An arginine on one helix of the target offers a long, positively charged side chain to a site otherwise rich in aromatic and aliphatic residues. The target is an NAD(P)(+)--arginine ADP-ribosyltransferase from an unclassified Rotaria, possibly a single domain of it, and the binder is an 86-residue miniprotein.

Target sequence: MVVQAAARGIVEEGKILDNLVEGGKLSGMLLNHKNGAIEEVVQCCAHLHTLESFLYKSLTESMRLVENEDETNKGIWYSKVPTWRPFALLLNLAFTYNASTNKVALYRGANLLEDRIDSFRANVGKERSFHAFTSVSRNRNAAAELANCLFMFDGSYSHFDVSQYSEYPQEEEELLPPGLCCRIDRVLFDATDQNPFDLLY

Starting binder: DKKKEEALEKLKKLLEKYLKKGKITKEQVDEIVEQFKLFFKIPGFENHKGFFILQVKDIHYQGKITKEQLKEIKDDIEFIIKELNQ

Predicted structure:
């Protein structure tokens, strides 16, 4: 069953990261819903993804490996199919129950080195894929806090409001689905701003 | 709706070609078809088809199909999705 496979995957990835106690706790939270409605299960996955834990970090890193086709990354990604793929499938399924396509401005803060910013600047007009789930916020100020760069998503994308499942609902967090394809429209610089680089999608 | 059912049938026929050649398994076909059905349920699905394509890439990473066969399957799927959005 997919729920049990996802819970086992969380434990296994926690073990790999020497976070077995945290992995067990997160797995247990998911398993509490194994006999519930599928909607309750996928909402729990959203809640788990919003927690400050290894889960969203490890999941995100693993899903991003899919871009790279060298033999090392192929082997690493293939090892994650039995662990992270079940959870990713459940979280993706949550969008069928909870997502909308109304146009809203969504923001993500990041700390990027200058060469990464230069890479975005060089690729204006080109498409970029976001292979993992992307955490964003309707609250520009919350997203910009402690960041040198602000991503602005300005399209009619599918987006899933997870704020009700977060311990910090005032951050107005939403998720963008995996495999989102965007064009880089602009990279803006404002030396007087705390976030001097705006990357517009 | 009727367009979604036609798209699903086109996908099944495409995958059946590779199943008959022994390049993919029935379990893989069933999983891809199920993921395609779920794909249609997501609002704005046309903007994030990449997650569905990832499921097909897993077949290539398992060594069952060549890189050229993956591109053919991927291109056919993208064409089916494009027709659905017209």
């Amino acid at each position: 069953m997919v729920v049990q496979a996802a819970a086992r995957g969380i434990v296994e990835e926690g073990k790999i990261l020497d976070n077995l106690v945290e992995g067990g706790k997160l797995s247990g939270m998911l398993l509490n819903h194994k006999n519930g409605a599928i909607e309750e299960v996928v909402q729990c996955c959203a809640h788990l993804h919003t927690l400050e834990s290894f889960l969203y970090k490890s999941l995100t890193e693993s899903m991003r490996l899919v871009e790279n086709e060298d033999e090392t990354n192929k082997g690493i990604w293939y090892s994650k199919v039995p662990t992270w793929r079940p959870f990713a499938l459940l979280l993706n399924l949550a969008f069928t129950y909870n997502a909308s396509t109304n146009k809203v401005a969504l923001y993500r803060g990041a700390n990027l080195l200058e060469d990464r910013i230069d890479s975005f600047r060089a690729n204006v007009g080109k498409e970029r894929s976001f292979h993992a789930f992307t955490s964003v916020s309707r609250n520009r100020n919350a997203a910009a806090e402690l960041a040198n760069c602000l991503f602005m998503f300005d399209g009619s994308y599918s987006h899933f409001d997870v704020s009700q499942y977060s311990e910090y609902p005032q951050e107005e967090e939403e998720l963008l689905p995996p495999g989102l394809c965007c064009r880089i429209d602009r990279v803006l610089f404002d030396a007087t701003d705390q976030n001097p680089f705006d990357l517009l999608y | 709706d009727k367009k979604k059912e036609e798209a699903l049938e086109k996908l099944k026929k495409l995958l059946e070609k590779y199943l008959k050649k022994g390049k993919i398994t029935k379990e893989q076909v069933d999983e891809i078809v199920e993921q395609f059905k779920l794909f249609f349920k997501i609002p704005g699905f046309e903007n994030h088809k990449g997650f569905f394509i990832l499921q097909v890439k897993d077949i290539h990473y398992q060594g069952k199909i060549t890189k050229e066969q993956l591109k053919e399957i991927k291109d056919d799927i993208e064409f089916i999705i494009k027709e659905l959005n017209q």

All structures and binding changes here are computed, reflecting how a structure prediction model rates each variant's interface, and none is measured. Each trial makes one swap in the template, the best design so far.

## Trial 1: position 58

Problem: What does lysine in place of Asp58, on the binder's third helix, do to binding?

Solution: Predicted affinity decreases sharply. Asp58 forms a salt bridge with the target's Arg85 and a hydrogen bond to its Trp77, whereas the lysine variant cannot be placed reliably. Reversing the charge probably turns attraction to Arg85 into repulsion.

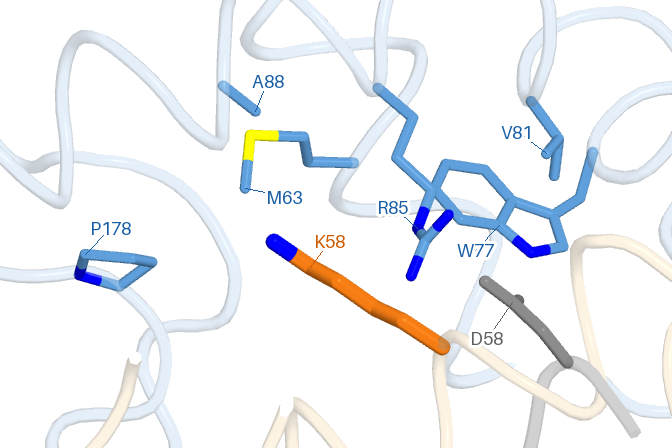
Lysine in place of Asp58, laid onto the earlier pose near Trp77 and Arg85, with the old side chain gray, the new one orange and target residues blue. Dashes in these pictures mark polar contacts in a single prediction; the discussion ignores those that don't recur across predictions.

## Trial 2: position 38

Problem: How does the binder fare with phenylalanine in place of Leu38, on its second helix?

Solution: The swap is predicted to diminish binding greatly. Leu38 rests against the target's Leu93, and with phenylalanine the model finds no dependable arrangement. Both side chains are hydrophobic, so the rigid ring may simply be the wrong shape.

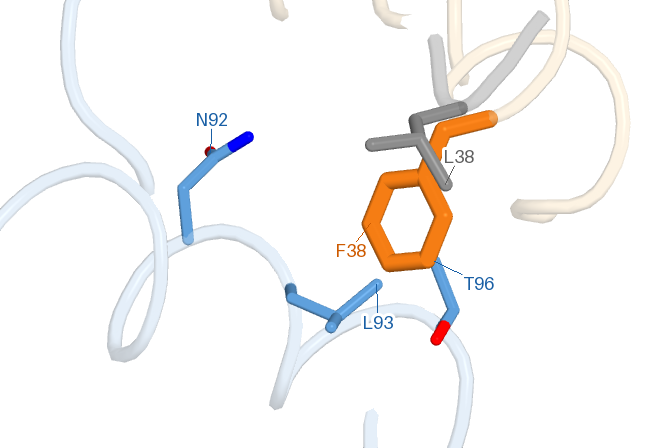
Phenylalanine in place of Leu38, overlaid on the earlier pose beside Asn92, Leu93 and Thr96.

## Trial 3: position 55

Problem: What follows from lysine in place of Gln55, on the binder's third helix?

Solution: Predicted affinity decreases steeply. Gln55 hydrogen-bonds to the target's Arg85, while the variant's docking is uncertain. Lysine cannot accept a hydrogen bond from arginine, and it likely brings like charges together.

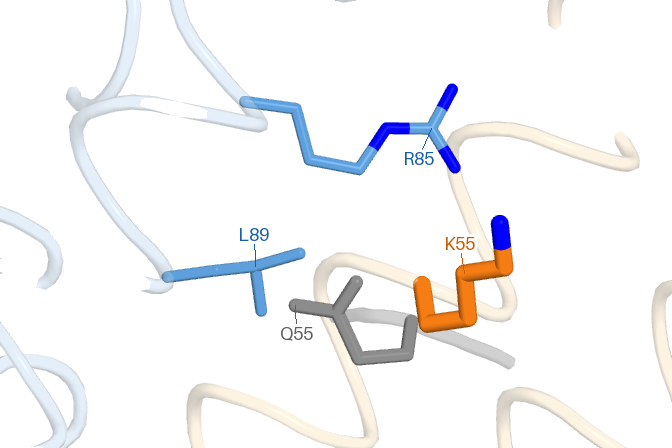
Lysine in place of Gln55, with the target's Arg85 and Leu89.

## Trial 4: position 54

Problem: What is the effect of isoleucine in place of Leu54, also on the third helix?

Solution: A large decrease in affinity is predicted. Leu54 nestles against the target's Val66 and Trp77, but its isomer yields no trustworthy complex. Isoleucine branches closer to the backbone, which may spoil the fit or strain the helix.

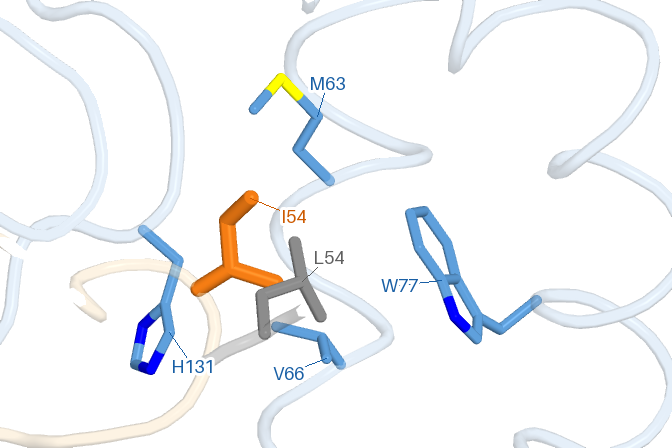
Isoleucine in place of Leu54, set on the earlier pose near Met63, Val66 and Trp77.

## Trial 5: position 62

Problem: How does isoleucine in place of Gln62, in the loop after the third helix, affect binding?

Solution: It is predicted to diminish binding severely. Gln62 lies against the target's Tyr78, and the variant has no well-defined position on the target. Isoleucine could in principle also lean on an aromatic ring, so this contact alone does not explain the loss.

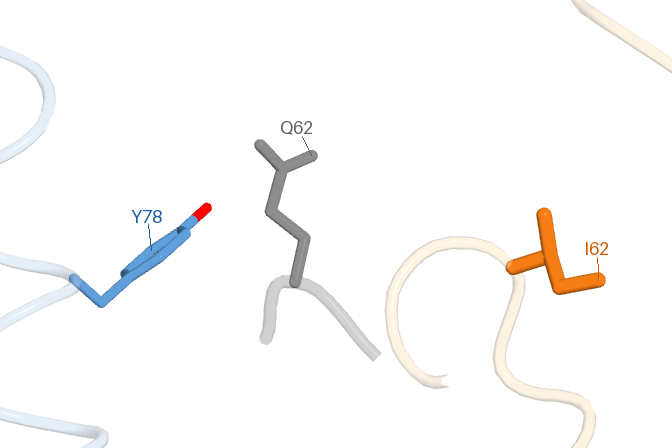
Isoleucine in place of Gln62, superimposed on the earlier pose next to Tyr78.

## Trial 6: position 42

Problem: What happens with alanine in place of Ile42, in the loop after the binder's second helix?

Solution: Predicted affinity increases, and this variant becomes the template. Ile42 sits against the target's Phe95, whereas alanine only grazes Phe95 and Thr96. Nearby, the binder's Leu38 gains a backbone hydrogen bond to Thr96, and its Pro43 loses contact with Ala99. Less bulk may let this stretch settle more comfortably.

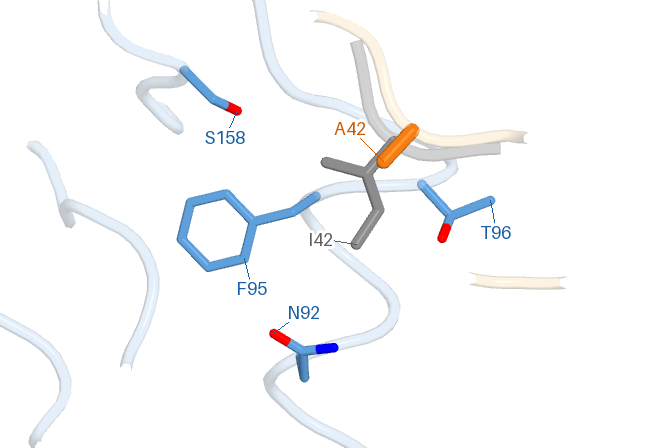
Alanine in place of Ile42, with the target's Phe95 and Thr96.

## Trial 7: position 55

Problem: How does the template respond to threonine in place of Gln55?

Solution: Predicted affinity decreases by a wide margin. Glutamine supplies a hydrogen bond to the target's Arg85, and with threonine no convincing complex emerges. Although polar, threonine is probably too short to do the same job, and it suits helices less well.

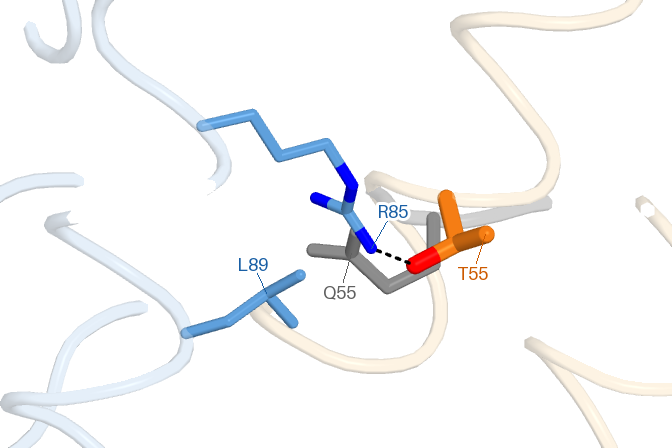
Threonine in place of Gln55, near Arg85 and Leu89.

## Trial 8: position 47

Problem: What comes of aspartate in place of Asn47, early in the binder's third helix?

Solution: This swap is predicted to diminish binding. Aspartate keeps asparagine's contacts with the target's Tyr157 and Leu180, and even adds a hydrogen bond between its backbone and that of Cys181. The contacts do not account for the decrease, though a charge beside these largely nonpolar groups may be costly.

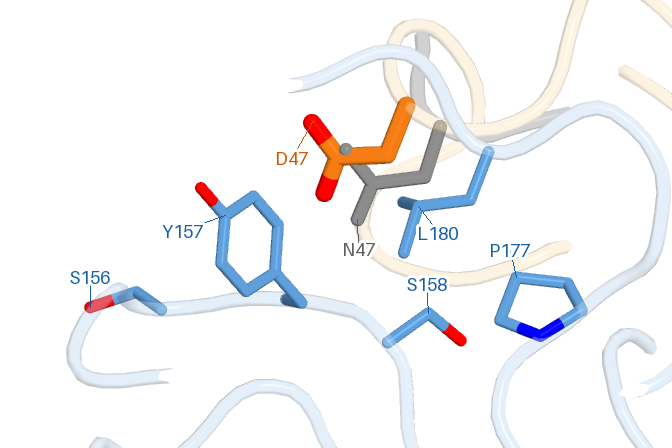
Aspartate in place of Asn47, beside Tyr157 and Leu180.

## Trial 9: position 43

Problem: What does leucine in place of Pro43, in the loop between the second and third helices, change?

Solution: Predicted affinity decreases heavily. Pro43 makes a backbone hydrogen bond with the target's Ser158, while the leucine variant's placement is unreliable. Proline's ring restricts the backbone and may hold the loop in the shape that bond requires.

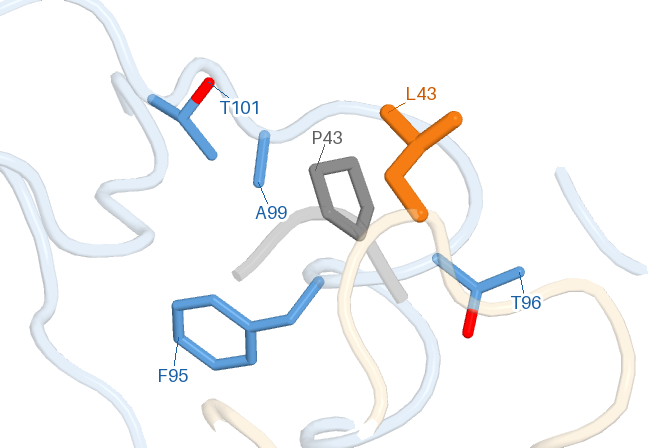
Leucine in place of Pro43, with Phe95, Thr96, Ala99 and Thr101.

## Trial 10: position 51

Problem: How does glutamine in place of Phe51, on the binder's third helix, perform?

Solution: The model predicts a major decrease in affinity. Phe51 fits among the target's Met63, Ala88, Leu89, Asn92 and Pro178, and without it no credible docking is found. A flexible, polar amide is probably a poor filler for this mostly hydrophobic pocket.

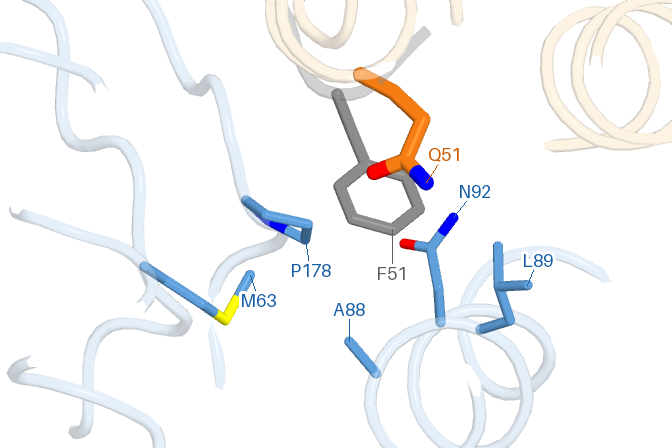
Glutamine in place of Phe51, among Met63, Ala88, Leu89, Asn92 and Pro178.

## Trial 11: position 47

Problem: What results from valine in place of Asn47?

Solution: Valine is predicted to diminish binding drastically. Asn47 touches the target's Tyr157 and Leu180, but the variant's contacts cannot be assigned with confidence. A stubby, branched side chain with no polar group may fit badly at the start of this helix.

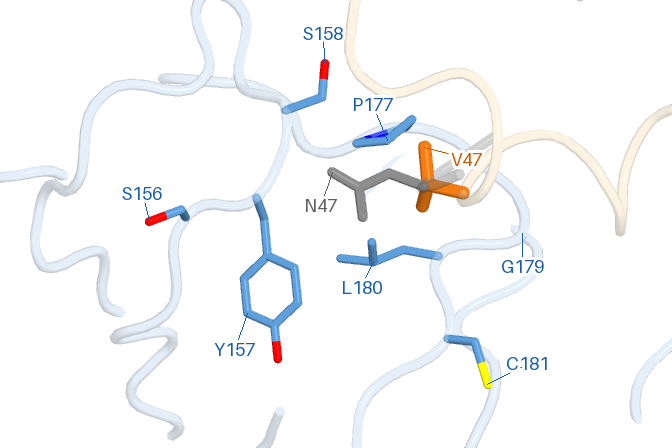
Valine in place of Asn47, laid onto the earlier pose near Tyr157, Leu180 and Cys181.

## Trial 12: position 51

Problem: What does valine in place of Phe51 mean for binding?

Solution: Predicted affinity decreases greatly. The ring spans the target's pocket from Met63 to Pro178, whereas valine leaves the binder's position in doubt. Since glutamine also fares badly, the pocket seems to need both bulk and hydrophobicity.

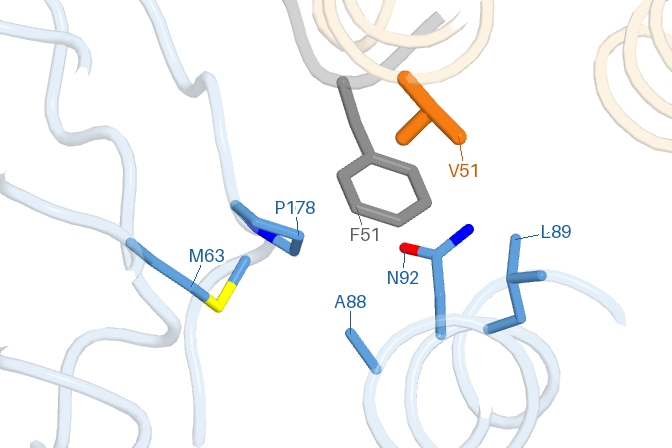
Valine in place of Phe51, overlaid on the earlier pose among Met63, Leu89 and Pro178.

## Trial 13: position 47

Problem: How does the design fare with glutamine in place of Asn47?

Solution: Glutamine is predicted to boost binding and is carried into the template. It keeps the contact with the target's Tyr157 and forms a backbone-to-backbone hydrogen bond with Cys181, while contact with Leu180 passes to the binder's His48. Aspartate makes that same backbone bond, so the benefit more plausibly comes from a neutral amide with longer reach.

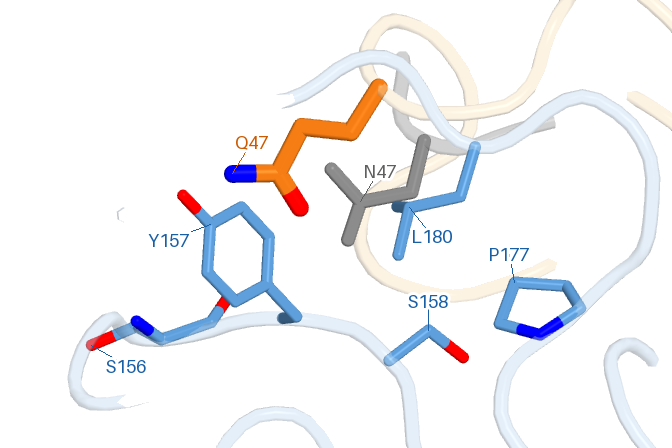
Glutamine in place of Asn47, with Ser156, Tyr157, Ser158 and Leu180.

## Trial 14: position 61

Problem: What is the effect of histidine in place of Tyr61, at the end of the binder's third helix?

Solution: Predicted affinity is essentially unchanged, so the template keeps tyrosine. Histidine preserves the contact with the target's Tyr78 but loses the hydrogen bond to Glu71. Meanwhile, the binder's Asp58 gains a hydrogen bond to Trp77, which may offset that loss.

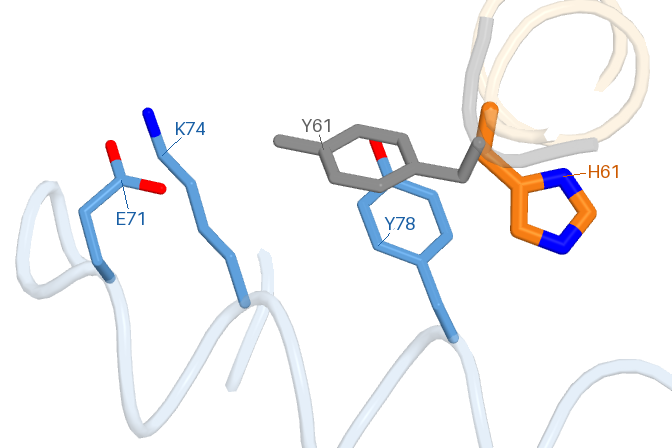
Histidine in place of Tyr61, near Glu71, Lys74 and Tyr78.

## Trial 15: position 38

Problem: What happens with lysine in place of Leu38?

Solution: Predicted affinity decreases. Lysine retains both the contact with the target's Leu93 and the backbone hydrogen bond to Thr96. Farther off, the binder's Tyr61 gains a backbone hydrogen bond to Tyr78, while its Asp58 loses touch with that residue. These shifts give no clear cause, but a charged chain probably suits Leu93 less well than leucine does.

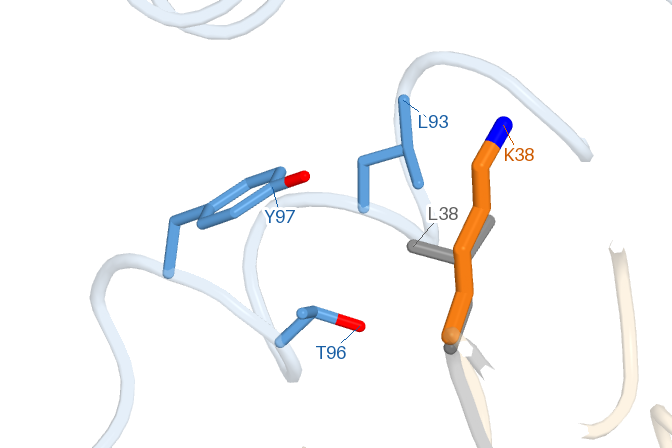
Lysine in place of Leu38, beside Leu93, Thr96 and Tyr97.

## Trial 16: position 55

Problem: How does isoleucine in place of Gln55 affect binding?

Solution: It is predicted to diminish binding. The hydrogen bond to the target's Arg85 gives way to a nonpolar contact with Leu89, and the binder's Asp58 now leans on Arg85. The added packing apparently falls short of replacing the bond, consistent with lysine and threonine also being poor substitutes.

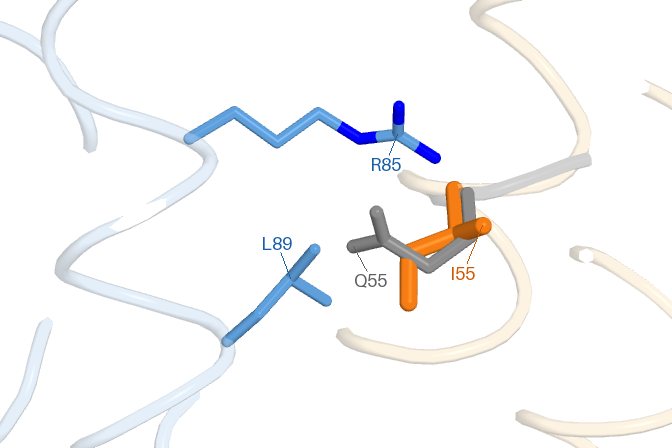
Isoleucine in place of Gln55, with Arg85 and Leu89.

## Trial 17: position 60

Problem: What follows from leucine in place of His60, late in the binder's third helix?

Solution: Predicted affinity increases greatly, and the variant becomes the template. Neither side chain has a consistent contact with the target. The binder's Asp58, however, gives up Tyr78, gains a hydrogen bond to Trp77 and settles against Trp77 and Val81. The effect appears indirect: leucine favors helices and may steady this one, though the contacts cannot establish that.

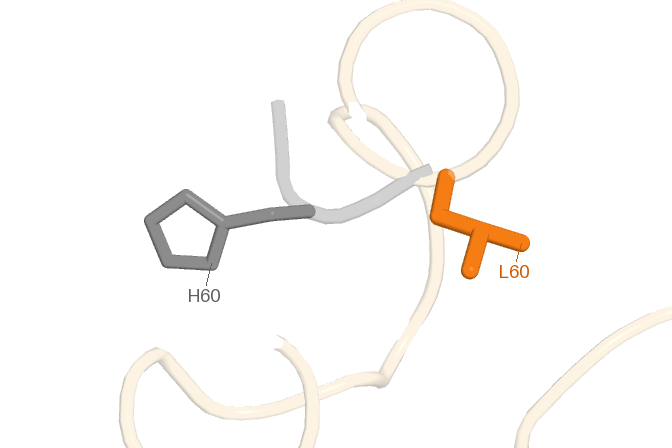
Leucine in place of His60, with the old binder laid onto the new pose and no target residue close enough to draw.

## What this target wants

The best design has alanine in place of Ile42, glutamine in place of Asn47 and leucine in place of His60. Its interface is modelled with confidence, and its predicted affinity is far above that of the starting binder.

Final binder: DKKKEEALEKLKKLLEKYLKKGKITKEQVDEIVEQFKLFFKAPGFEQHKGFFILQVKDILYQGKITKEQLKEIKDDIEFIIKELNQ

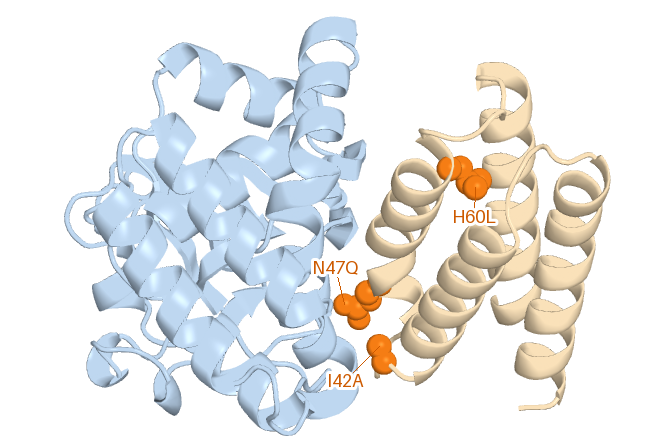
The whole final complex, with the target pale blue, the binder pale orange and the side chains that differ from the start as orange spheres.

The predictions favor acidic and neutral polar partners for the target's Arg85. The binder's Asp58 and Glu31 form salt bridges with it, and Gln55 adds a hydrogen bond. Lysine at 55 or 58 is best avoided, as are threonine and isoleucine at 55.

On the hydrophobic surfaces, they favor specific shapes: the ring of Phe51 against the target's Leu89, Asn92 and Pro178, Leu54 against Val66 and Trp77, and Leu38 against Leu93. Smaller or polar residues at 51, isoleucine at 54, and phenylalanine or lysine at 38 all lower predicted affinity.

At binder position 47, they favor glutamine over asparagine, aspartate and valine. In the final model it hydrogen-bonds to the backbone of the target's Ser156 and Ser158 and lies against Tyr157 and Leu180. Elsewhere in the binder, the predictions favor a small residue at 42, keeping Pro43 and Gln62, and leucine at 60 behind the interface, while either tyrosine or histidine at 61 can meet the target's Tyr78.